The starting design is a 112-residue nanobody that sits against a helix and the adjoining loop of the CRISPR-associated endoribonuclease Cas2 from Desulfovibrio.

Target sequence: MDGHYLVLYDIADNRRLARAASIVLDYGVRVQRSVYEVYLTQHTLQVLQCRLAAVIDPEEDGVKIFPLCESCAGRRRACGATLPQASEPLPWTVI

Starting design: EVQLVESGGGLVQAGGSLRLSCVASGINIEGLALAWYRQPPGNERDWVATILNEVLLYADSVKGRFTVSRDNAKNTLYLQMNSLEPEDTATYYCWDFNNRIWGQGTLVTVSS

The predicted pose of the binder on its target:
């Protein structure tokens, strides 16, 4: 069963930042710099977590992942110049 | 209070095998993301392997030779190292992503 998640990271090095971005883009959409929405099973989320762990510096970088319930997703707000955000789960995002 | 303690390091000839252990205390490792890193002499710490539940991931340099595993009943993370090469010489550390804690390290020396 798929869950909706917000993935955020703070990465101190440009090369590691690019690698992390490339990884998360395999799973979802960028909604802000270093902020993504993904729609994944628990197992695939764990794969994403492990892939990110492999490229970050455990002492300088950090990753946070928050579940985003349907009600919370519907109440999102935006102001200013932002990237497009995921508005509804898409069938193809579950792969 | 939370502690990780590595053991099992030592001197081994190239082609040999060694099993490292990382015993946790003050926490239950079940469900945690845990990893092995290594620091070769005079170099930066490199990622070796990560385990989270059934998900295992390995650095390309150790795939097929190293196996990470855990025993939740013993609260212990393992690294089985086979077909060791001199380039595997390093101090090996376990890492807990949740509590952000390193172990003290165990030295592995692979002689040719």
């Amino acid at each position: 069963m798929d869950g909706h998640y917000l993935v955020l990271y703070d990465i101190a090095d440009n090369r590691r930042l690019a690698r992390a971005a490339s990884i998360v883009l395999d799973y979802g959409v960028r909604v802000q710099r270093s902020v993504y929405e993904v729609y994944l099973t628990q197992h695939t989320l764990q794969v994403l977590q492990c892939r990110l762990a492999a490229v970050i510096d455990p002492e300088e970088d950090g990753v946070k992942i928050f579940p985003l319930c349907e009600s919370c997703a519907g109440r999102r707000r935006a102001c200013g110049a932002t990237l497009p955000q995921a508005s509804e789960p898409l069938p193809w995002t579950v792969i | 209070e939370v502690q990780l303690v590595e053991s099992g390091g030592g001197l081994v000839q190239a082609g040999g095998s060694l099993r490292l252990s990382c015993v946790a205390s003050g926490i239950n490792i079940e469900g945690l993301a845990l990893a092995w890193y290594r620091q070769p002499p005079g170099n930066e710490r490199d990622w070796v392997a990560t385990i989270l539940n059934e998900v295992l991931l390995y650095a390309d340099s150790v795939k097929g030779r190293f196996t990470v595993s855990r025993d939740n009943a013993k609260n212990t993370l393992y690294l089985q190292m086979n077909s060791l090469e001199p380039e595997d010489t390093a101090t090996y550390y376990c890492w807990d992503f949740n509590n952000r804690i390193w172990g003290q390290g165990t030295l592995v020396t692979v002689s040719s």

Residues are numbered sequentially along each chain, not by an antibody scheme. The binder's CDR2 residues T50, L52, N53, V55 and L57 cover the target helix between Q46 and R51. Further along it, binder F97 in CDR3 meets target A53, and framework W47 meets target A54. Binder Y37, W95, R100 and W102 gather around P58 in the target loop.

All structures here are computed models, so every outcome is a prediction and none is a measurement. Each candidate makes one change to the parent sequence, the best design up to that point.

The first candidate changes R to G at position 100, in CDR3, and is predicted to underperform the parent sequence. Arginine donates a hydrogen bond to the backbone of target P58. Glycine has no side chain to do this and may also loosen the loop, which could explain why the variant cannot be placed reliably on the target. R100 stays.

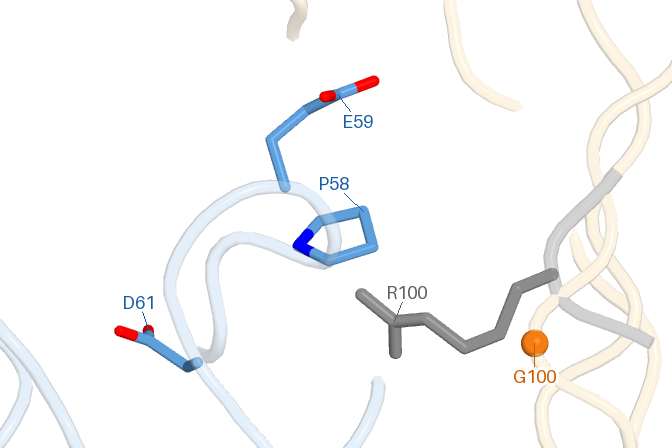
R to G at position 100, with the old side chain in gray, the new residue in orange and target P58, E59 and D61 in blue. These views use one predicted model apiece and draw its polar contacts as dashes; the text goes by what most predictions agree on, which may be fewer bonds.

Modeled next is V to W at position 55, in CDR2, which appears to impair binding severely. Valine nestles against target Q46, V47 and C50, on neighboring turns of the helix. With tryptophan, no dependable binding arrangement emerges, plausibly because the indole is too large for this spot. Valine is retained.

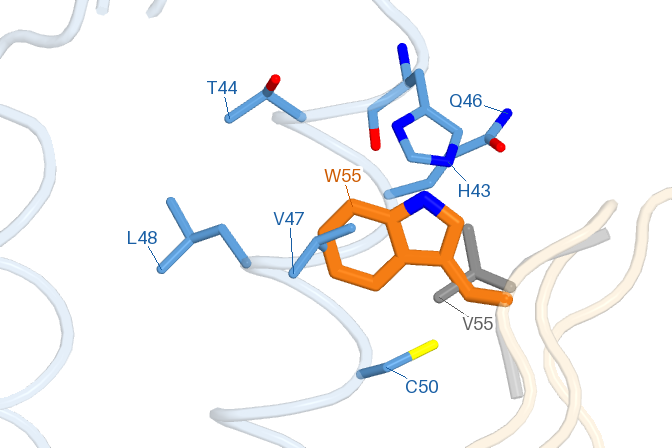
V to W at position 55, with the variant laid onto the parent's pose beside target H43, Q46, V47 and C50.

According to the structural model, L to D at position 57 greatly decreases binding. This CDR2 leucine lies against target C50 and R51, whereas the aspartate variant has no well-defined position on the target. A nearby arginine does not guarantee a salt bridge: the site probably needs nonpolar contact, and a short carboxylate is costly to remove from water. The change is dropped.

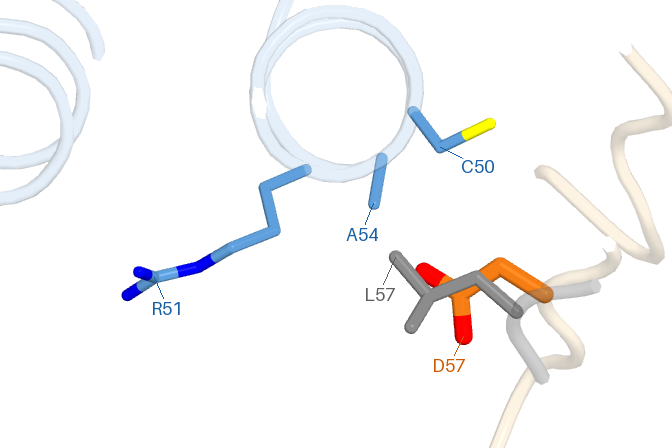
L to D at position 57, shown with target C50, R51 and A54.

With V to H at position 55, the binder is predicted to fall far short of the parent sequence. Valine's fit against target Q46, V47 and C50 again gives way to an uncertain complex. Histidine is smaller than tryptophan, but its polar ring still seems a poor substitute for a compact aliphatic group. V55 remains.

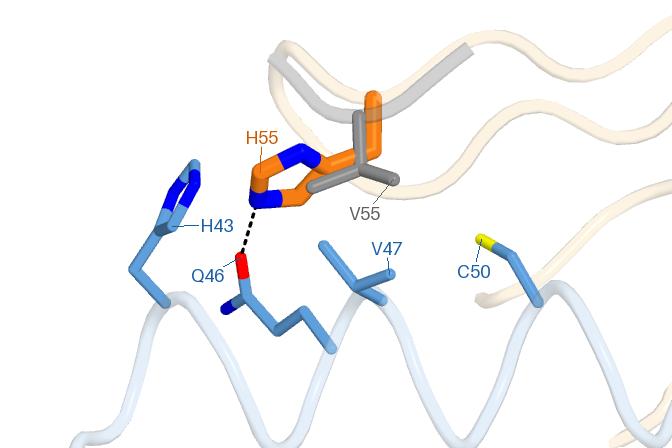
V to H at position 55, shown with target H43, Q46, V47 and C50.

When F to Q at position 97 is modeled, binding appears essentially unaffected. The CDR3 phenylalanine rests on target A53, while glutamine only grazes it. The aromatic contact therefore seems dispensable, but with no clear gain the parent keeps F97.

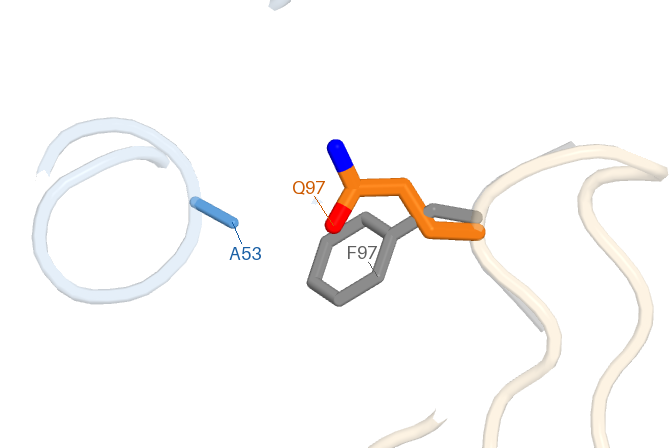
F to Q at position 97, shown with target A53.

In the model, N to T at position 28 leaves binding much as it was. Neither residue makes a lasting contact with the target from this CDR1 position, which fits the neutral result. The change is not adopted.

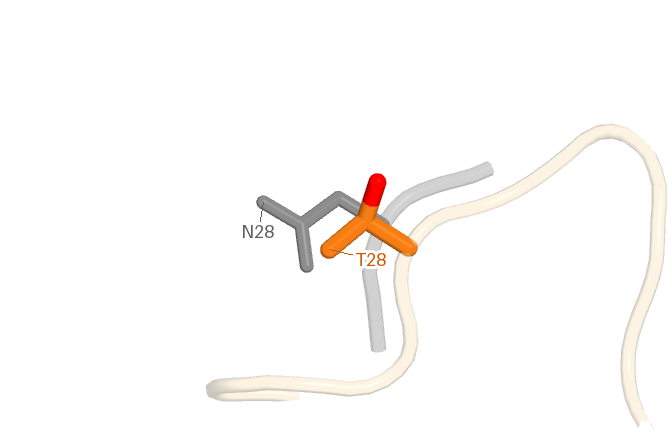
N to T at position 28, with no target residue close enough to draw.

A candidate carrying F to I at position 97 is predicted to do worse than the parent sequence. Phenylalanine contacts target A53, but the isoleucine variant cannot be positioned with confidence. Since glutamine is tolerated, loss of the ring alone is an unlikely cause. Isoleucine branches next to the backbone, and that shape may suit CDR3 poorly. F97 stays.

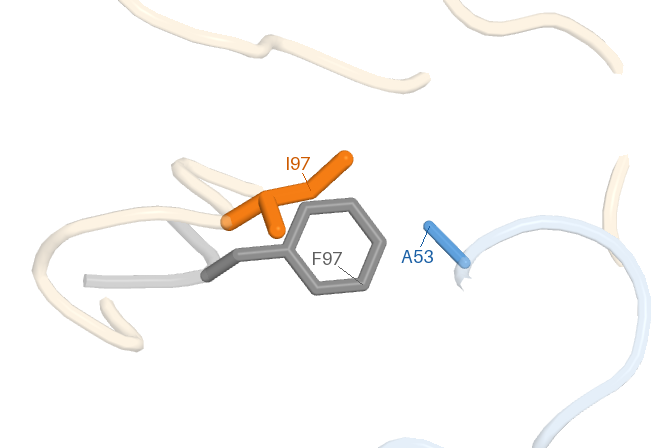
F to I at position 97, shown with target A53.

The change modeled next is L to M at position 57, and it appears to enhance binding. Methionine touches the same target residues as leucine, C50 and R51. It preserves the nonpolar character that aspartate lacks, and its flexible, unbranched chain may settle more closely against the cysteine and the arginine's hydrocarbon stem. M57 enters the parent sequence.

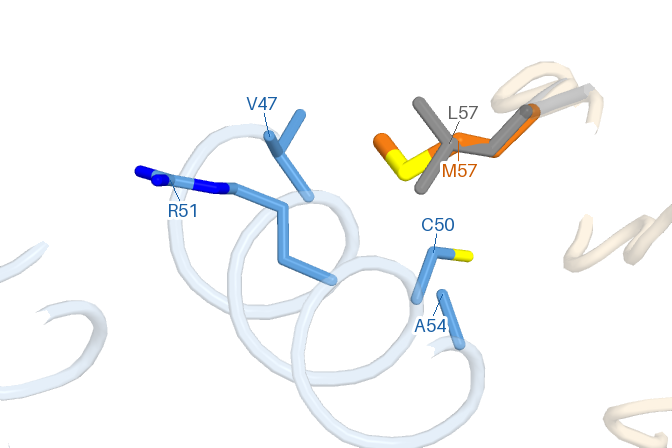
L to M at position 57, shown with target V47, C50, R51 and A54.

According to the model, T to V at position 50 of the binder increases binding. Both side chains reach from CDR2 to target C50. They have nearly the same shape, but valine has a methyl where threonine has a hydroxyl, so the likely benefit is the removal of a polar group from a nonpolar contact. V50 is carried forward with M57.

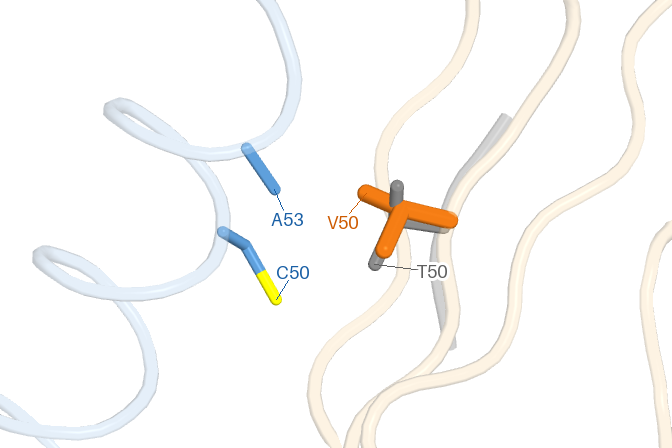
T to V at binder position 50, shown with target C50 and A53.

With R to Y at position 100, the binder is expected to underperform the parent sequence. In the current parent, arginine hydrogen-bonds to the backbone of target P58 and E59. Tyrosine bonds to target K64 instead. The new bond apparently does not replace arginine's hold on the loop, a reading that also fits the glycine result. R100 is retained.

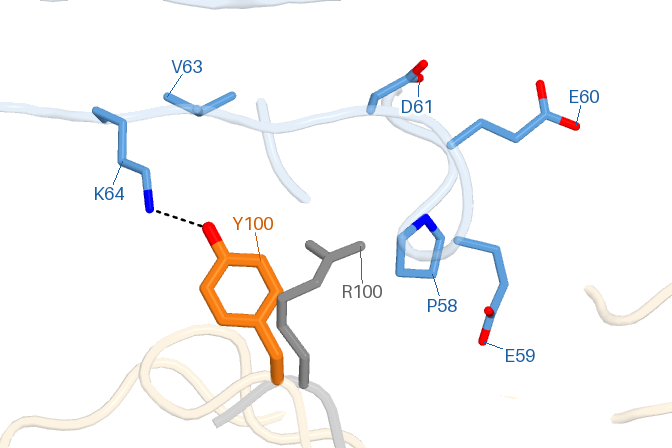
R to Y at position 100, shown with target P58, E59, D61 and K64.

Modeling N to H at position 99 suggests little effect on binding. Although this CDR3 position is next to binder R100, neither asparagine nor histidine engages the target consistently. The parent keeps N99.

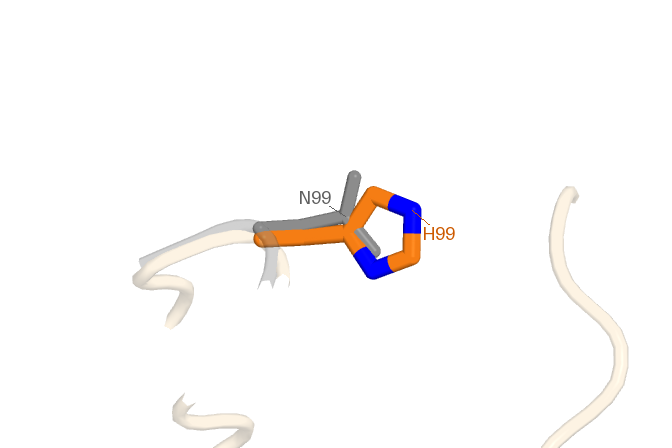
N to H at position 99, with no target residue near enough to show.

The structural model indicates that A to M at position 33, in CDR1, increases binding. Alanine makes no stable contact, whereas methionine reaches target Q49 and A53. The longer side chain probably fills unused space beside the helix and enlarges the buried surface. M33 joins V50 and M57 in the parent sequence.

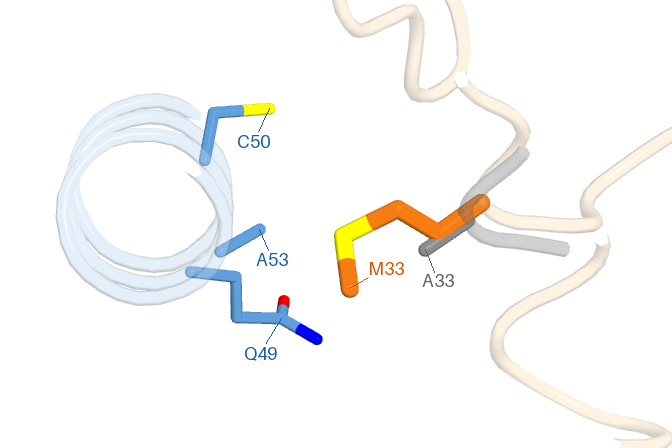
A to M at position 33, shown with target Q49, C50 and A53.

A candidate with L to T at position 56 is predicted to perform like the parent sequence. Despite lying between two CDR2 contact residues, neither side chain holds a contact with the target. Binder L52 loses its contact with target C50, at no evident cost. L56 stays.

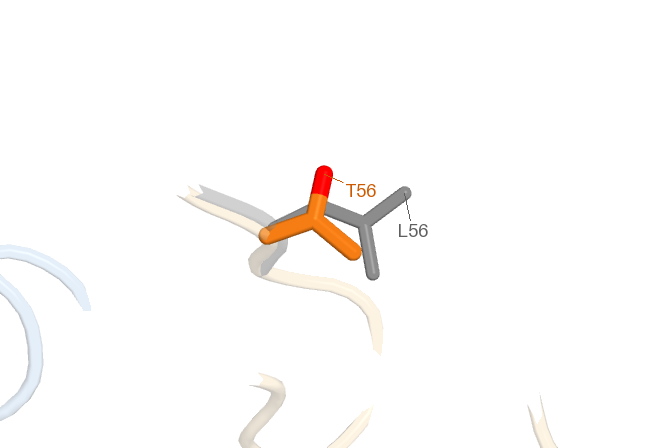
L to T at position 56, with no target residue within drawing range.

Modeled here is W to F at position 95, in CDR3, which appears to leave binding about the same. Both rings lie against target P58. Aromatic faces pair well with proline, and the smaller ring seems sufficient. The parent retains W95.

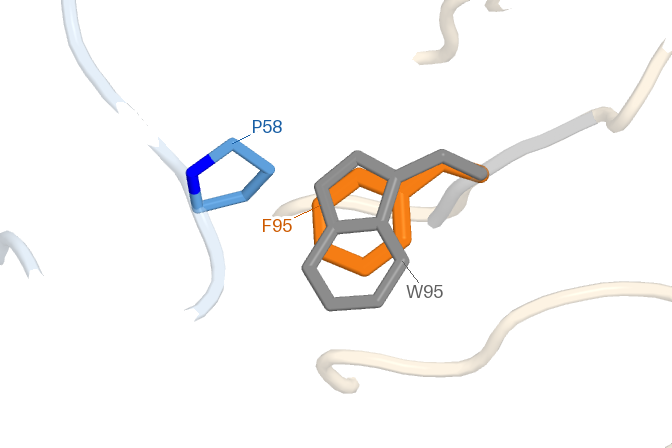
W to F at position 95, shown with target P58.

According to the model, V to G at position 55 sharply decreases binding. Where valine fits against target Q46, V47 and C50, glycine only brushes Q46 and C50. Binder L52 also loses target C50, but the same loss is tolerated in the position 56 candidate, so the missing valine side chain is the likelier cause. The change is discarded.

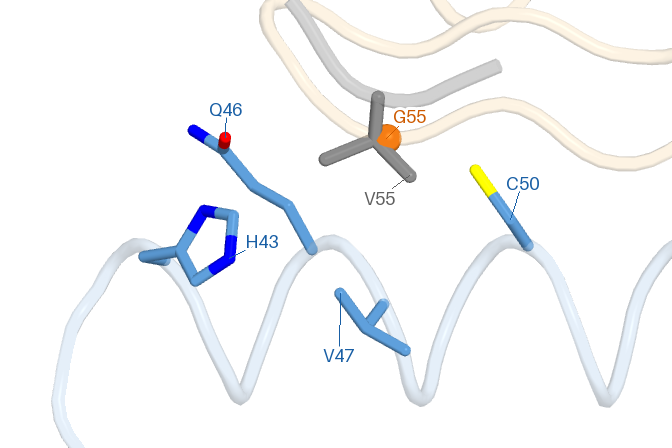
V to G at position 55, shown with target H43, Q46, V47 and C50.

Assessed again, now alongside M33, V50 and M57, F to I at position 97 is predicted to underperform the parent sequence. Isoleucine scarcely reaches target A53, on which phenylalanine rests. Binder L52 also loses its packing against target C50, and binder W102 its packing against target E59. These wider losses suggest that the branched residue disturbs how the binder is seated. F97 is kept.

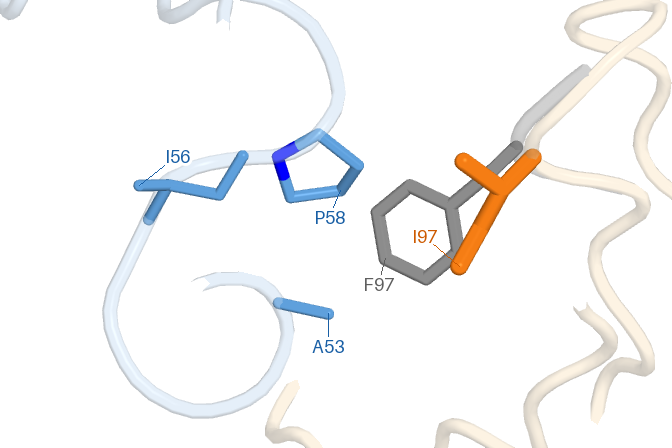
F to I at position 97, shown with target A53, I56 and P58.

The best design overall combines A to M at position 33, T to V at position 50 and L to M at position 57. It is predicted to be far better than the starting design, and its interface is modeled with confidence.

Final design: EVQLVESGGGLVQAGGSLRLSCVASGINIEGLMLAWYRQPPGNERDWVAVILNEVLMYADSVKGRFTVSRDNAKNTLYLQMNSLEPEDTATYYCWDFNNRIWGQGTLVTVSS

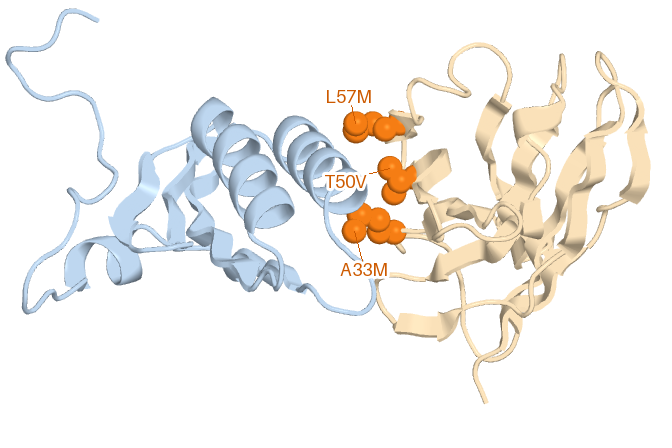
The whole final complex, with the target in pale blue, the binder in pale orange and the side chains that differ from the start as orange spheres.

Along the target helix, the predictions favor well-fitted nonpolar side chains around C50: valine at binder positions 50 and 55 and methionine at 57, with another methionine at 33 reaching target Q49 and A53. Binder position 55 is especially demanding, since tryptophan, histidine and glycine all bring large predicted losses, as does aspartate at 57. Position 97 accepts phenylalanine or glutamine, but isoleucine is disfavored.

At the target loop, the predictions favor arginine over glycine or tyrosine at binder position 100, where it bonds to the backbone of target P58 and E59. Either tryptophan or phenylalanine at 95 serves against the proline. Binder Y37, W47, L52, N53 and W102 complete the modeled interface, although their preferences are untested, and the changes tried at the noncontacting positions 28, 56 and 99 make little difference. The favored binder keeps its hydrogen bonds to the loop and covers the helix closely, avoiding gaps, oversized rings and a buried acidic group in the CDR2 contact patch.